Side-chain swaps in a nanobody against a DUF952 protein

The target was a DUF952 domain-containing protein from Gammaproteobacteria.

Target sequence: MRGCVLLSFLLSTASLAGTTLYHIVSEQELATLTKDNVYTPLNFAKEGYIHFSKLSLIHYYANELYKGESAKKLFLLKVTFSDDDINLKWIGDNPDYYIGLDLSMVEQKTQFIKDQNNQWILPEQGL

Starting nanobody, numbered sequentially along the chain: QVQLVESGGGLVQPGGSLRLSCAASGFAFHLYDMAWFRQAPGKEREGVSWLDSSGTSATYVDSVKDRFTISRHNANNTVYLQMNMLKPEDTAIYYCAAVIVLSDGYDESDYQYWGQGTQVTVSS

The two are predicted to dock like this:
């Protein structure tokens, strides 16, 4: 048992111990809905959770939910949830997070860009 | 508790250089856009330079362009302002500030966290 500290360091370097998921947020949502380092989207008060997505769905959701002139900047938040995080729950293939998002959990904030067809896309480096 | 602590100010002759540092703690620094503001005696605080969270997009007010360089080192939670070719009109208290996302206006009222400031005096 005396080597458990060293084993925990080795386990913490194994990035396969969690599930990486993504959340799309506009500039104004992130700026106005963050309090004390915790972000809660507008629908959180009604729904009680934050919707997360796999990367493969992000292009679709960005263009479905943020198509139009209301958002001037759009960001992708990357979070790797540990396998024992009891606040992450799956309804079928839909991962939802049932408390406010502590921004210290966010690994990366990547800004979407617009292509020539006015579609939200991510730069290659931001993935 | 959030802290921004500026350092590196002082007295310098015209044409000289200073490097300001701002050490951050208590928040997710790597997600925040950072800025330097300054306030000269008897004047309103004004923006000087702005840098996005990744450190790749820098903006400067015209009066310091090509003389000042903003940079950041996210592993150390620090933002810098290298000030070259200093002029007497650069004399001010310099503040660093943080915001989760820069607005279009770069207005100081959008900034969430502020340092206490460091004095820069350019005089012979």
């Amino acid at each position: 048992m005396r080597g458990c500290v060293l084993l925990s360091f080795l386990l913490s370097t194994a990035s396969l111990a969690g599930t990486t998921l993504y959340h799309i947020v506009s500039e104004q949502e992130l700026a106005t809905l963050t309090k004390d380092n915790v972000y809660t989207p507008l629908n959180f008060a009604k729904e009680g959770y934050i919707h997360f997505s796999k990367l493969s769905l992000i292009h679709y959701y960005a263009n479905e939910l943020y198509k139009g002139e209301s958002a001037k900047k759009l960001f992708l938040l990357k979070v790797t949830f540990s396998d024992d995080d009891i606040n992450l729950k799956w309804i079928g293939d839909n991962p939802d997070y049932y408390i406010g998002l502590d921004l210290s959990m966010v690994e990366q904030k990547t800004q979407f860009i617009k292509d020539q067809n006015n579609q939200w896309i991510l730069p290659e480096q931001g993935l | 508790q959030v802290q921004l602590v500026e350092s590196g100010g002082g007295l310098v002759q015209p044409g000289g250089s200073l490097r300001l540092s701002c050490a951050a703690s208590g928040f997710a620094f790597h997600l925040y856009d950072m800025a330097w503001f300054r306030q000269a005696p008897g004047k309103e605080r004004e923006g000087v330079s702005w840098l996005d969270s990744s450190g790749t997009s820098a903006t400067y007010v015209d009066s310091v362009k090509d003389r000042f360089t903003i940079s950041r080192h996210n592993a150390n939670n620090t933002v810098y302002l290298q000030m070259n070719m200093l002029k007497p009109e650069d004399t001010a208290i310099y503040y660093c500030a943080a915001v989760i996302v820069l607005s279009d206006g770069y207005d100081e009222s959008d900034y969430q966290y502020w340092g206490q400031g460091t004095q820069v005096t350019v005089s012979s």

None of these binders was made or assayed; all structures and binding effects were computed.

The first variant, L31Y/L102Y, replaced two binder leucines with tyrosines. Leu31 in CDR1 had rested against target Leu103 and Val106, its backbone hydrogen-bonded to target Lys109, while Leu102 in CDR3 had only grazed target Glu27 and Lys73. Had these swaps been made, binding would probably have been severely compromised. No reliable bound arrangement emerged. A bulky ring may have crowded position 31, but the two swaps were not separated.

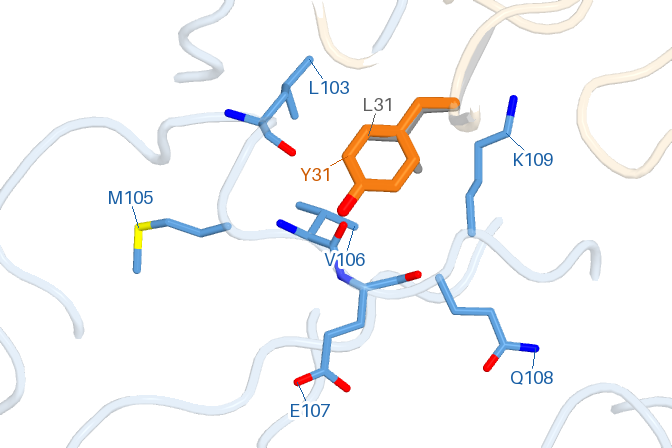
L31Y laid onto the earlier pose near target Leu103, Val106 and Lys109, with the old side chain gray, the new one orange and target residues blue. Each close-up shows one of several predicted models, with close polar atoms joined by dashes; the text counts only contacts that most of the models share.

D104W put tryptophan in place of the binder's Asp104, a CDR3 residue that had formed a salt bridge with target Lys72. In this variant, predicted recognition of the target was poorer. Trp104 found no lasting partner, which suggested that a useful charge pair had been given up for nothing in return.

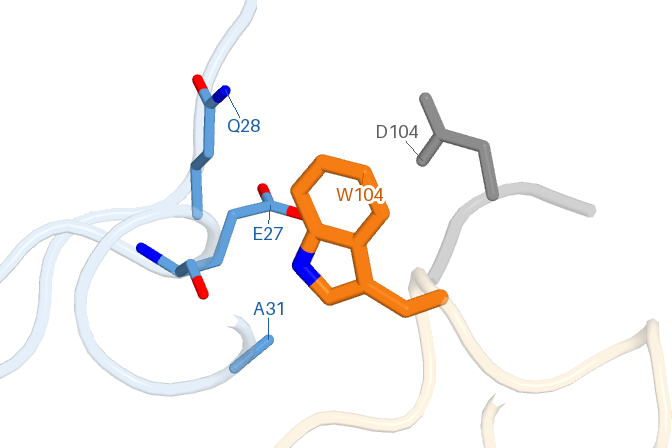
D104W near target Glu27, Gln28 and Ala31, with the old binder laid onto the new pose.

Binder Val101, also in CDR3, had nestled against target Glu27, Leu30 and Phe75. The V101R variant was predicted to lose much of its affinity, and it could not be placed on the target with confidence. Although arginine can pair with glutamate, its long, charged side chain probably suited this partly hydrophobic patch badly.

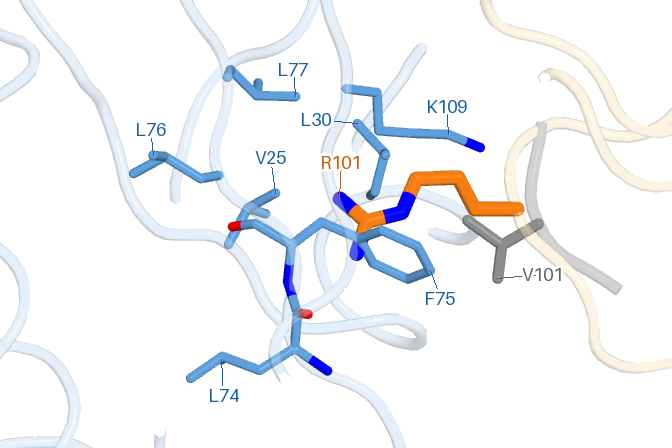
V101R laid onto the earlier pose among target Leu30, Phe75, Leu77 and Lys109.

V101Y offered the same patch an uncharged aromatic ring in place of valine. The prediction was for weakened binding relative to the current lead, still the starting design, though by less than with arginine. The bound position was again uncertain. Since tyrosine carries no charge, size seemed a likely part of the problem.

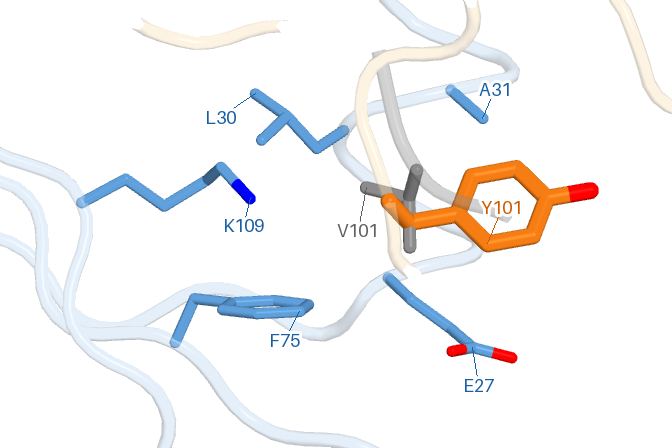
V101Y beside target Glu27, Leu30, Ala31 and Phe75.

I100W enlarged the neighbouring binder residue, Ile100, which had leaned on target Leu30 and made a backbone hydrogen bond to target Lys109. For this variant, modelled binding deteriorated. Trp100 kept those contacts and reached target Leu103, but binder Val101 lost its packing against target Leu30. The large ring apparently gained its extra reach at its neighbour's expense.

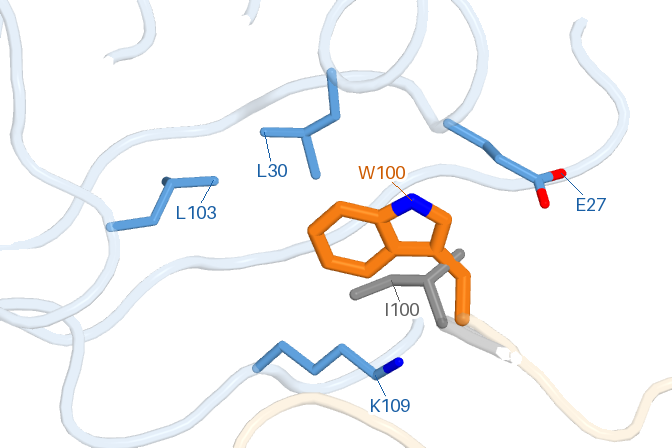
I100W near target Leu30, Leu103 and Lys109, with the old binder laid onto the new pose.

Y32L/L102V changed two lightly engaged binder residues: Tyr32 had brushed target Asn37, and Leu102 had brushed target Glu27 and Lys73. Had this pair been introduced, binding would probably have been compromised. Leu32 made no steady contact, Val102 stayed marginal, and binder Val101 stopped packing against target Leu30. The smaller side chains may have supported the loops less well, though neither could be blamed individually.

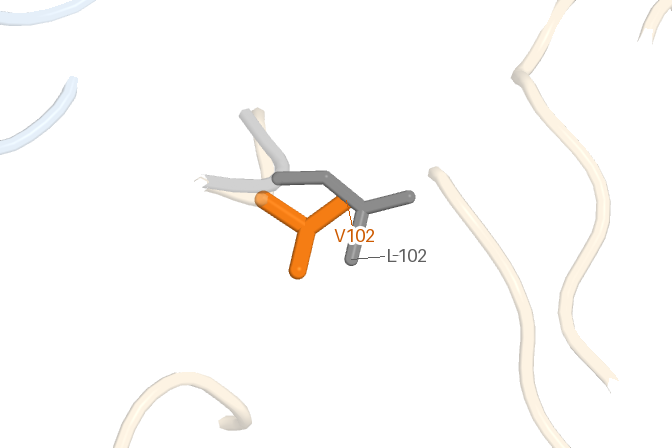
The L102V swap, with no target residue close enough to be drawn.

S57R/V101G combined a swap at binder Ser57, a CDR2 residue without a steady partner, with removal of the valine side chain that met target Glu27, Leu30 and Phe75. In this variant, predicted recognition was essentially intact, and the current lead stayed. Arg57 was unengaged and Gly101 merely skimmed the patch. Binder Leu31 and Ile100 lost their backbone hydrogen bonds to target Lys109, while binder Gln112 gained one to the backbone of target Ala31. Position 101 seemed to tolerate shrinking better than growing, unless Arg57 compensated indirectly.

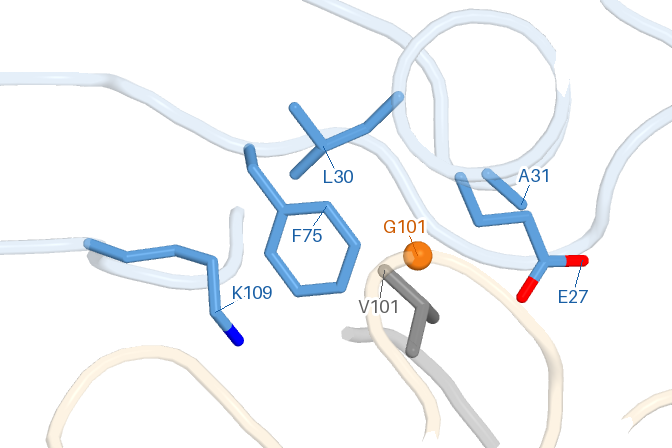
V101G beside target Glu27, Leu30, Ala31 and Phe75.

Binder His30 in CDR1 had hydrogen-bonded to the backbone of target Val106. The H30Y variant was predicted to keep about the same affinity and was not carried forward. Tyr30 made the same bond, so either polar ring appeared adequate. Elsewhere, binder Tyr32 gained a hydrogen bond to target Asn37, and packing against target Leu103 passed from binder Ala28 to binder Ile100.

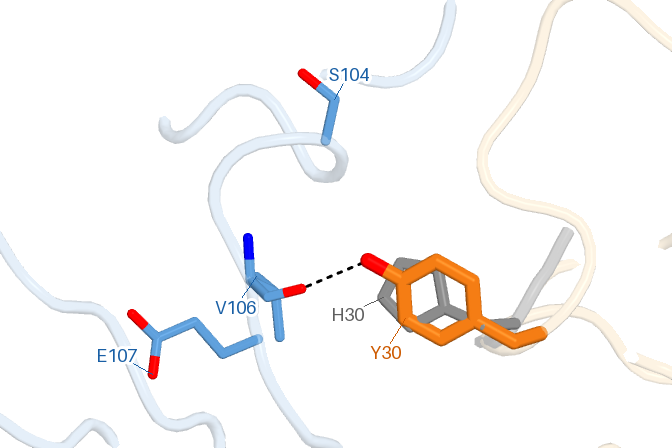
H30Y alongside target Ser104, Val106 and Glu107.

F27N/I100D made two hydrophobic binder residues polar. Phe27 had lain at the fringe of target Asn37, while Ile100 had contacted target Leu30 and, through its backbone, target Lys109. Predicted binding was greatly weakened relative to the current lead, and no dependable complex was obtained. Burying a carboxylate beside leucine is costly, which made Asp100 a plausible cause, but losing Phe27 could also have unsettled CDR1.

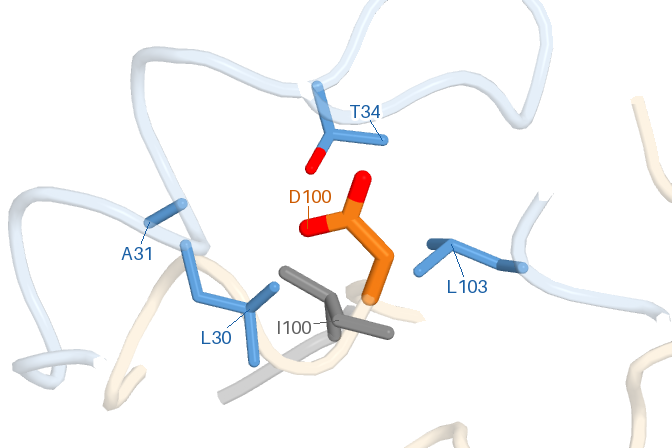
I100D laid onto the earlier pose near target Leu30, Ala31, Thr34 and Leu103.

S53N lengthened binder Ser53 in CDR2, which had only just reached target Lys109. For this variant, binding to the target probably improved, and it became the current lead. Asn53 packed against Lys109 and hydrogen-bonded to its backbone, suggesting that the amide spanned a gap too wide for serine. Binder His30 also gained a hydrogen bond to the backbone of target Glu107, binder Leu31 reached target Gln108, and binder Ile100 took over from Ala28 against target Leu103.

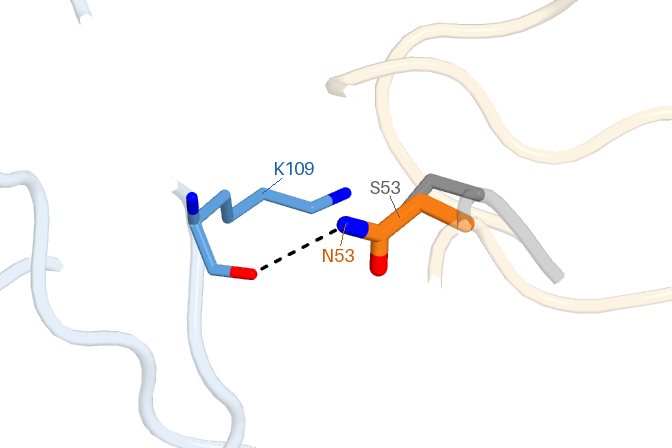
S53N next to target Lys109.

On that background, V101P replaced the binder valine that now sat against target Glu27, Leu30, Ala31 and Phe75. Had this swap been made, binding would probably have been badly compromised. The variant had no trustworthy placement. Proline is close to valine in size, but it restricts the backbone and lacks an amide hydrogen, so it may have distorted CDR3.

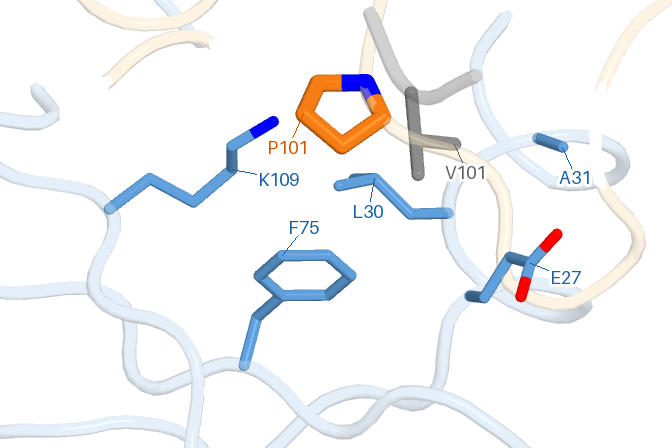
V101P laid onto the earlier pose beside target Glu27, Leu30, Ala31 and Phe75.

L31N altered binder Leu31, which had lain along target Leu103, Val106, Gln108 and Lys109, with a backbone hydrogen bond to that lysine. In this variant, computed recognition was about as good as before, and the swap was not kept. Asn31 retained the backbone bond and the packing with Gln108 and Lys109, and added hydrogen bonds to the target backbone at Val106 and Lys109. Binder His30 lost its bond to target Val106. The new polar contacts seemed to offset the losses.

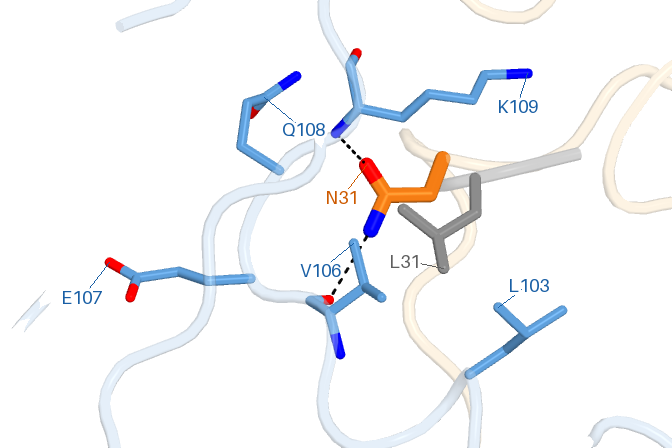
L31N among target Leu103, Val106, Gln108 and Lys109.

In the current lead, binder Tyr32 hydrogen-bonded to target Asn37. The Y32G variant was predicted to suffer a large loss of affinity, and its position on the target was unresolved. Glycine removed both the hydroxyl and the ring while freeing the backbone, so the damage probably extended beyond the hydrogen bond to the shape of CDR1.

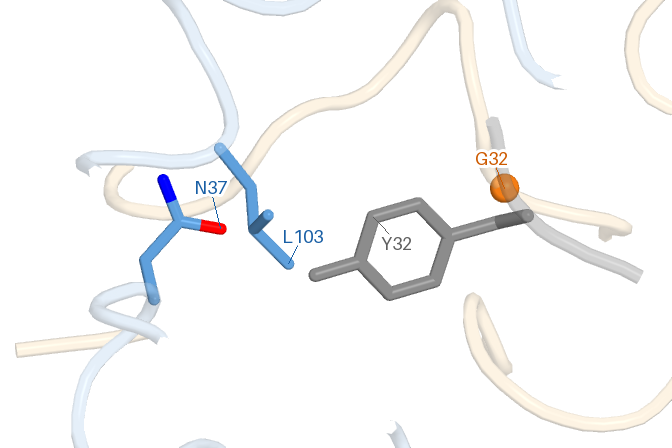
Y32G near target Asn37 and Leu103.

I100L changed only the branching of binder Ile100, which had touched target Leu30 and Leu103 and bonded through its backbone to target Lys109. The prediction was for improved binding relative to the current lead, so I100L was carried forward with S53N. Leu100 preserved those contacts and added target Thr34. Branching farther from the backbone apparently filled the site better, without the bulk of tryptophan.

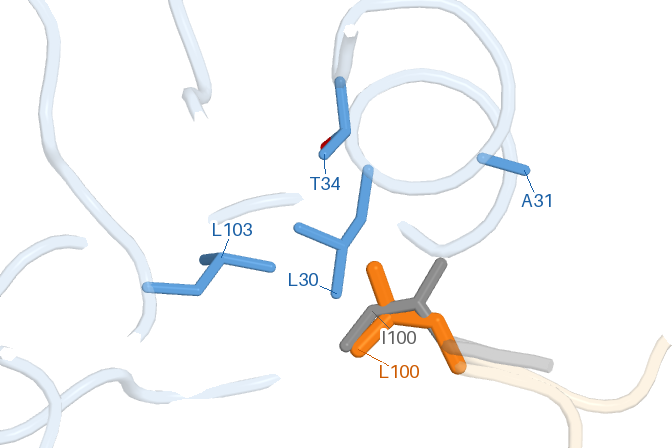
I100L among target Leu30, Ala31, Thr34 and Leu103.

Y32V/L100V shortened binder Tyr32, now only glancing off target Asn37, and binder Leu100, which had spanned target Leu30, Thr34 and Leu103. For this variant, modelled binding deteriorated sharply. Val32 had no stable partner, and Val100 kept only its backbone bond to target Lys109. Also gone were binder Val101's packing with target Phe75, binder Leu102's backbone hydrogen bond to target Lys73, and binder Asp104's salt bridge to target Lys72. Together the swaps seemed to have loosened much of CDR3.

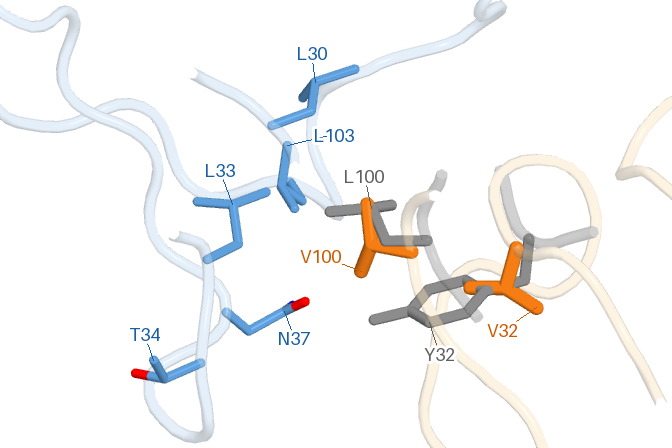
Y32V/L100V near target Leu30, Thr34, Asn37 and Leu103.

A58T changed binder Ala58, a CDR2 residue with no persistent target contact. Had this swap been made, binding would probably have been impaired. Thr58 was equally unengaged, and the contacts did not explain the result.

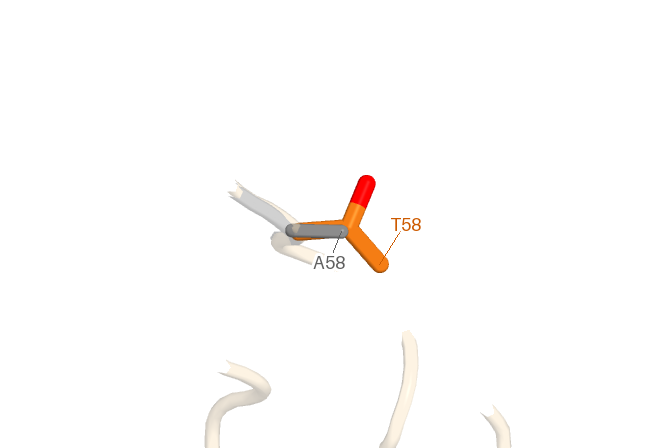
The A58T swap, with no target residue near enough to be drawn.

A28P/L31V altered two binder residues in CDR1. Ala28 had scarcely met target Leu103, while Leu31 had covered target Leu103, Val106 and Gln108. In this variant, predicted recognition was better, and it became the current lead. Pro28 settled against target Asn37, Leu103 and Ser104, and Val31 kept the contact with target Val106 and the backbone bond to target Lys109. Binder Tyr32 and Tyr113 gained hydrogen bonds to target Asn37, with Tyr32 packing there too, although binder His30 lost its bond to target Glu107. Proline may have stiffened the loop while valine let it shift, but neither swap was examined alone.

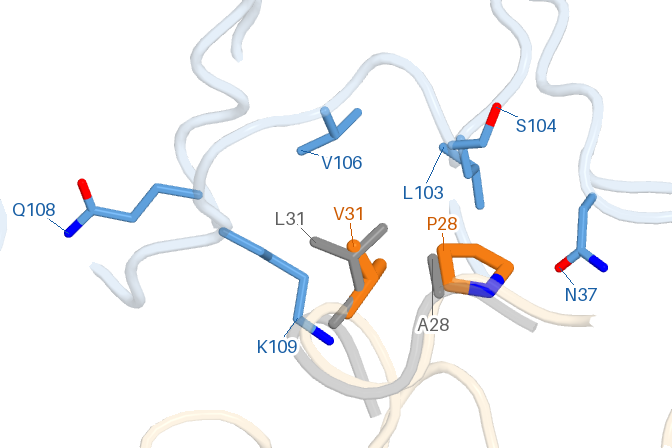
A28P/L31V beside target Asn37, Leu103, Ser104, Val106 and Lys109.

V31S/Y32R replaced binder Val31, which had contacted target Val106 and Lys109, and binder Tyr32, which had held target Asn37 by packing and hydrogen bonding. This variant was predicted to lose affinity heavily, and no convincing bound structure appeared. Because polar asparagine had been tolerated at position 31, losing the tyrosine was the likelier cause, though serine could have contributed.

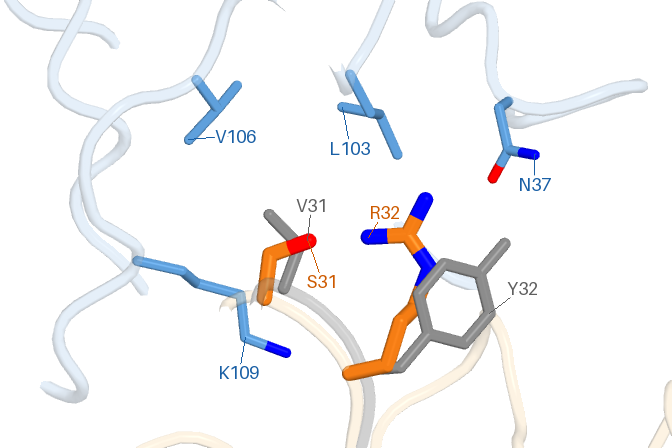
V31S/Y32R laid onto the earlier pose near target Asn37, Leu103, Val106 and Lys109.

The best design overall was A28P/L31V/S53N/I100L. It was predicted to bind far better than the starting nanobody, and its interface was modelled with confidence.

Final sequence: QVQLVESGGGLVQPGGSLRLSCAASGFPFHVYDMAWFRQAPGKEREGVSWLDNSGTSATYVDSVKDRFTISRHNANNTVYLQMNMLKPEDTAIYYCAAVLVLSDGYDESDYQYWGQGTQVTVSS

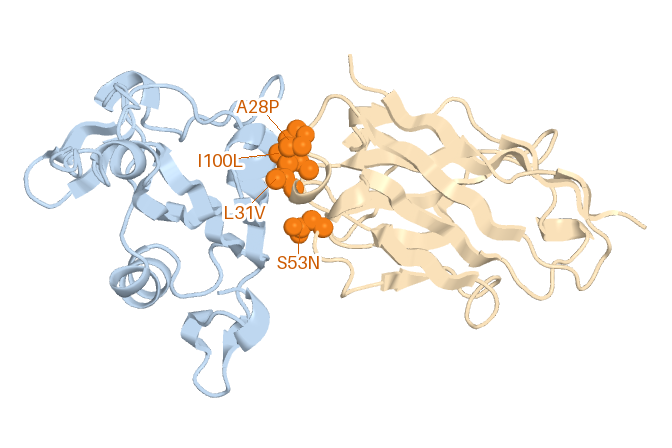
The whole final complex, with the target pale blue, the binder pale orange and the side chains of A28P/L31V/S53N/I100L as orange spheres.

Taken together, the predictions favored a binder that surrounded target Lys109, with a salt bridge from Asp33, an amide at position 53, and backbone hydrogen bonds from positions 31 and 100. In the binder's CDR3 they favored leucine at 100 against target Leu30, Thr34 and Leu103, a compact residue such as valine at 101 against target Glu27 and Phe75, and aspartate at 104 opposite target Lys72. In CDR1 they favored Pro28 together with Val31, a hydrogen-bonding ring at 30 for the backbone of target Val106, and tyrosine at 32, which shared target Asn37 with binder Tyr113.

The predictions disfavored tryptophan at binder positions 100 and 104, arginine, tyrosine or proline at 101, threonine at 58, and every variant that gave up Tyr32. Aspartate or valine at 100 and tyrosine or serine at 31 also looked risky, although they appeared only in paired swaps. The predicted gains came from modest changes in reach and shape at positions already touching the target.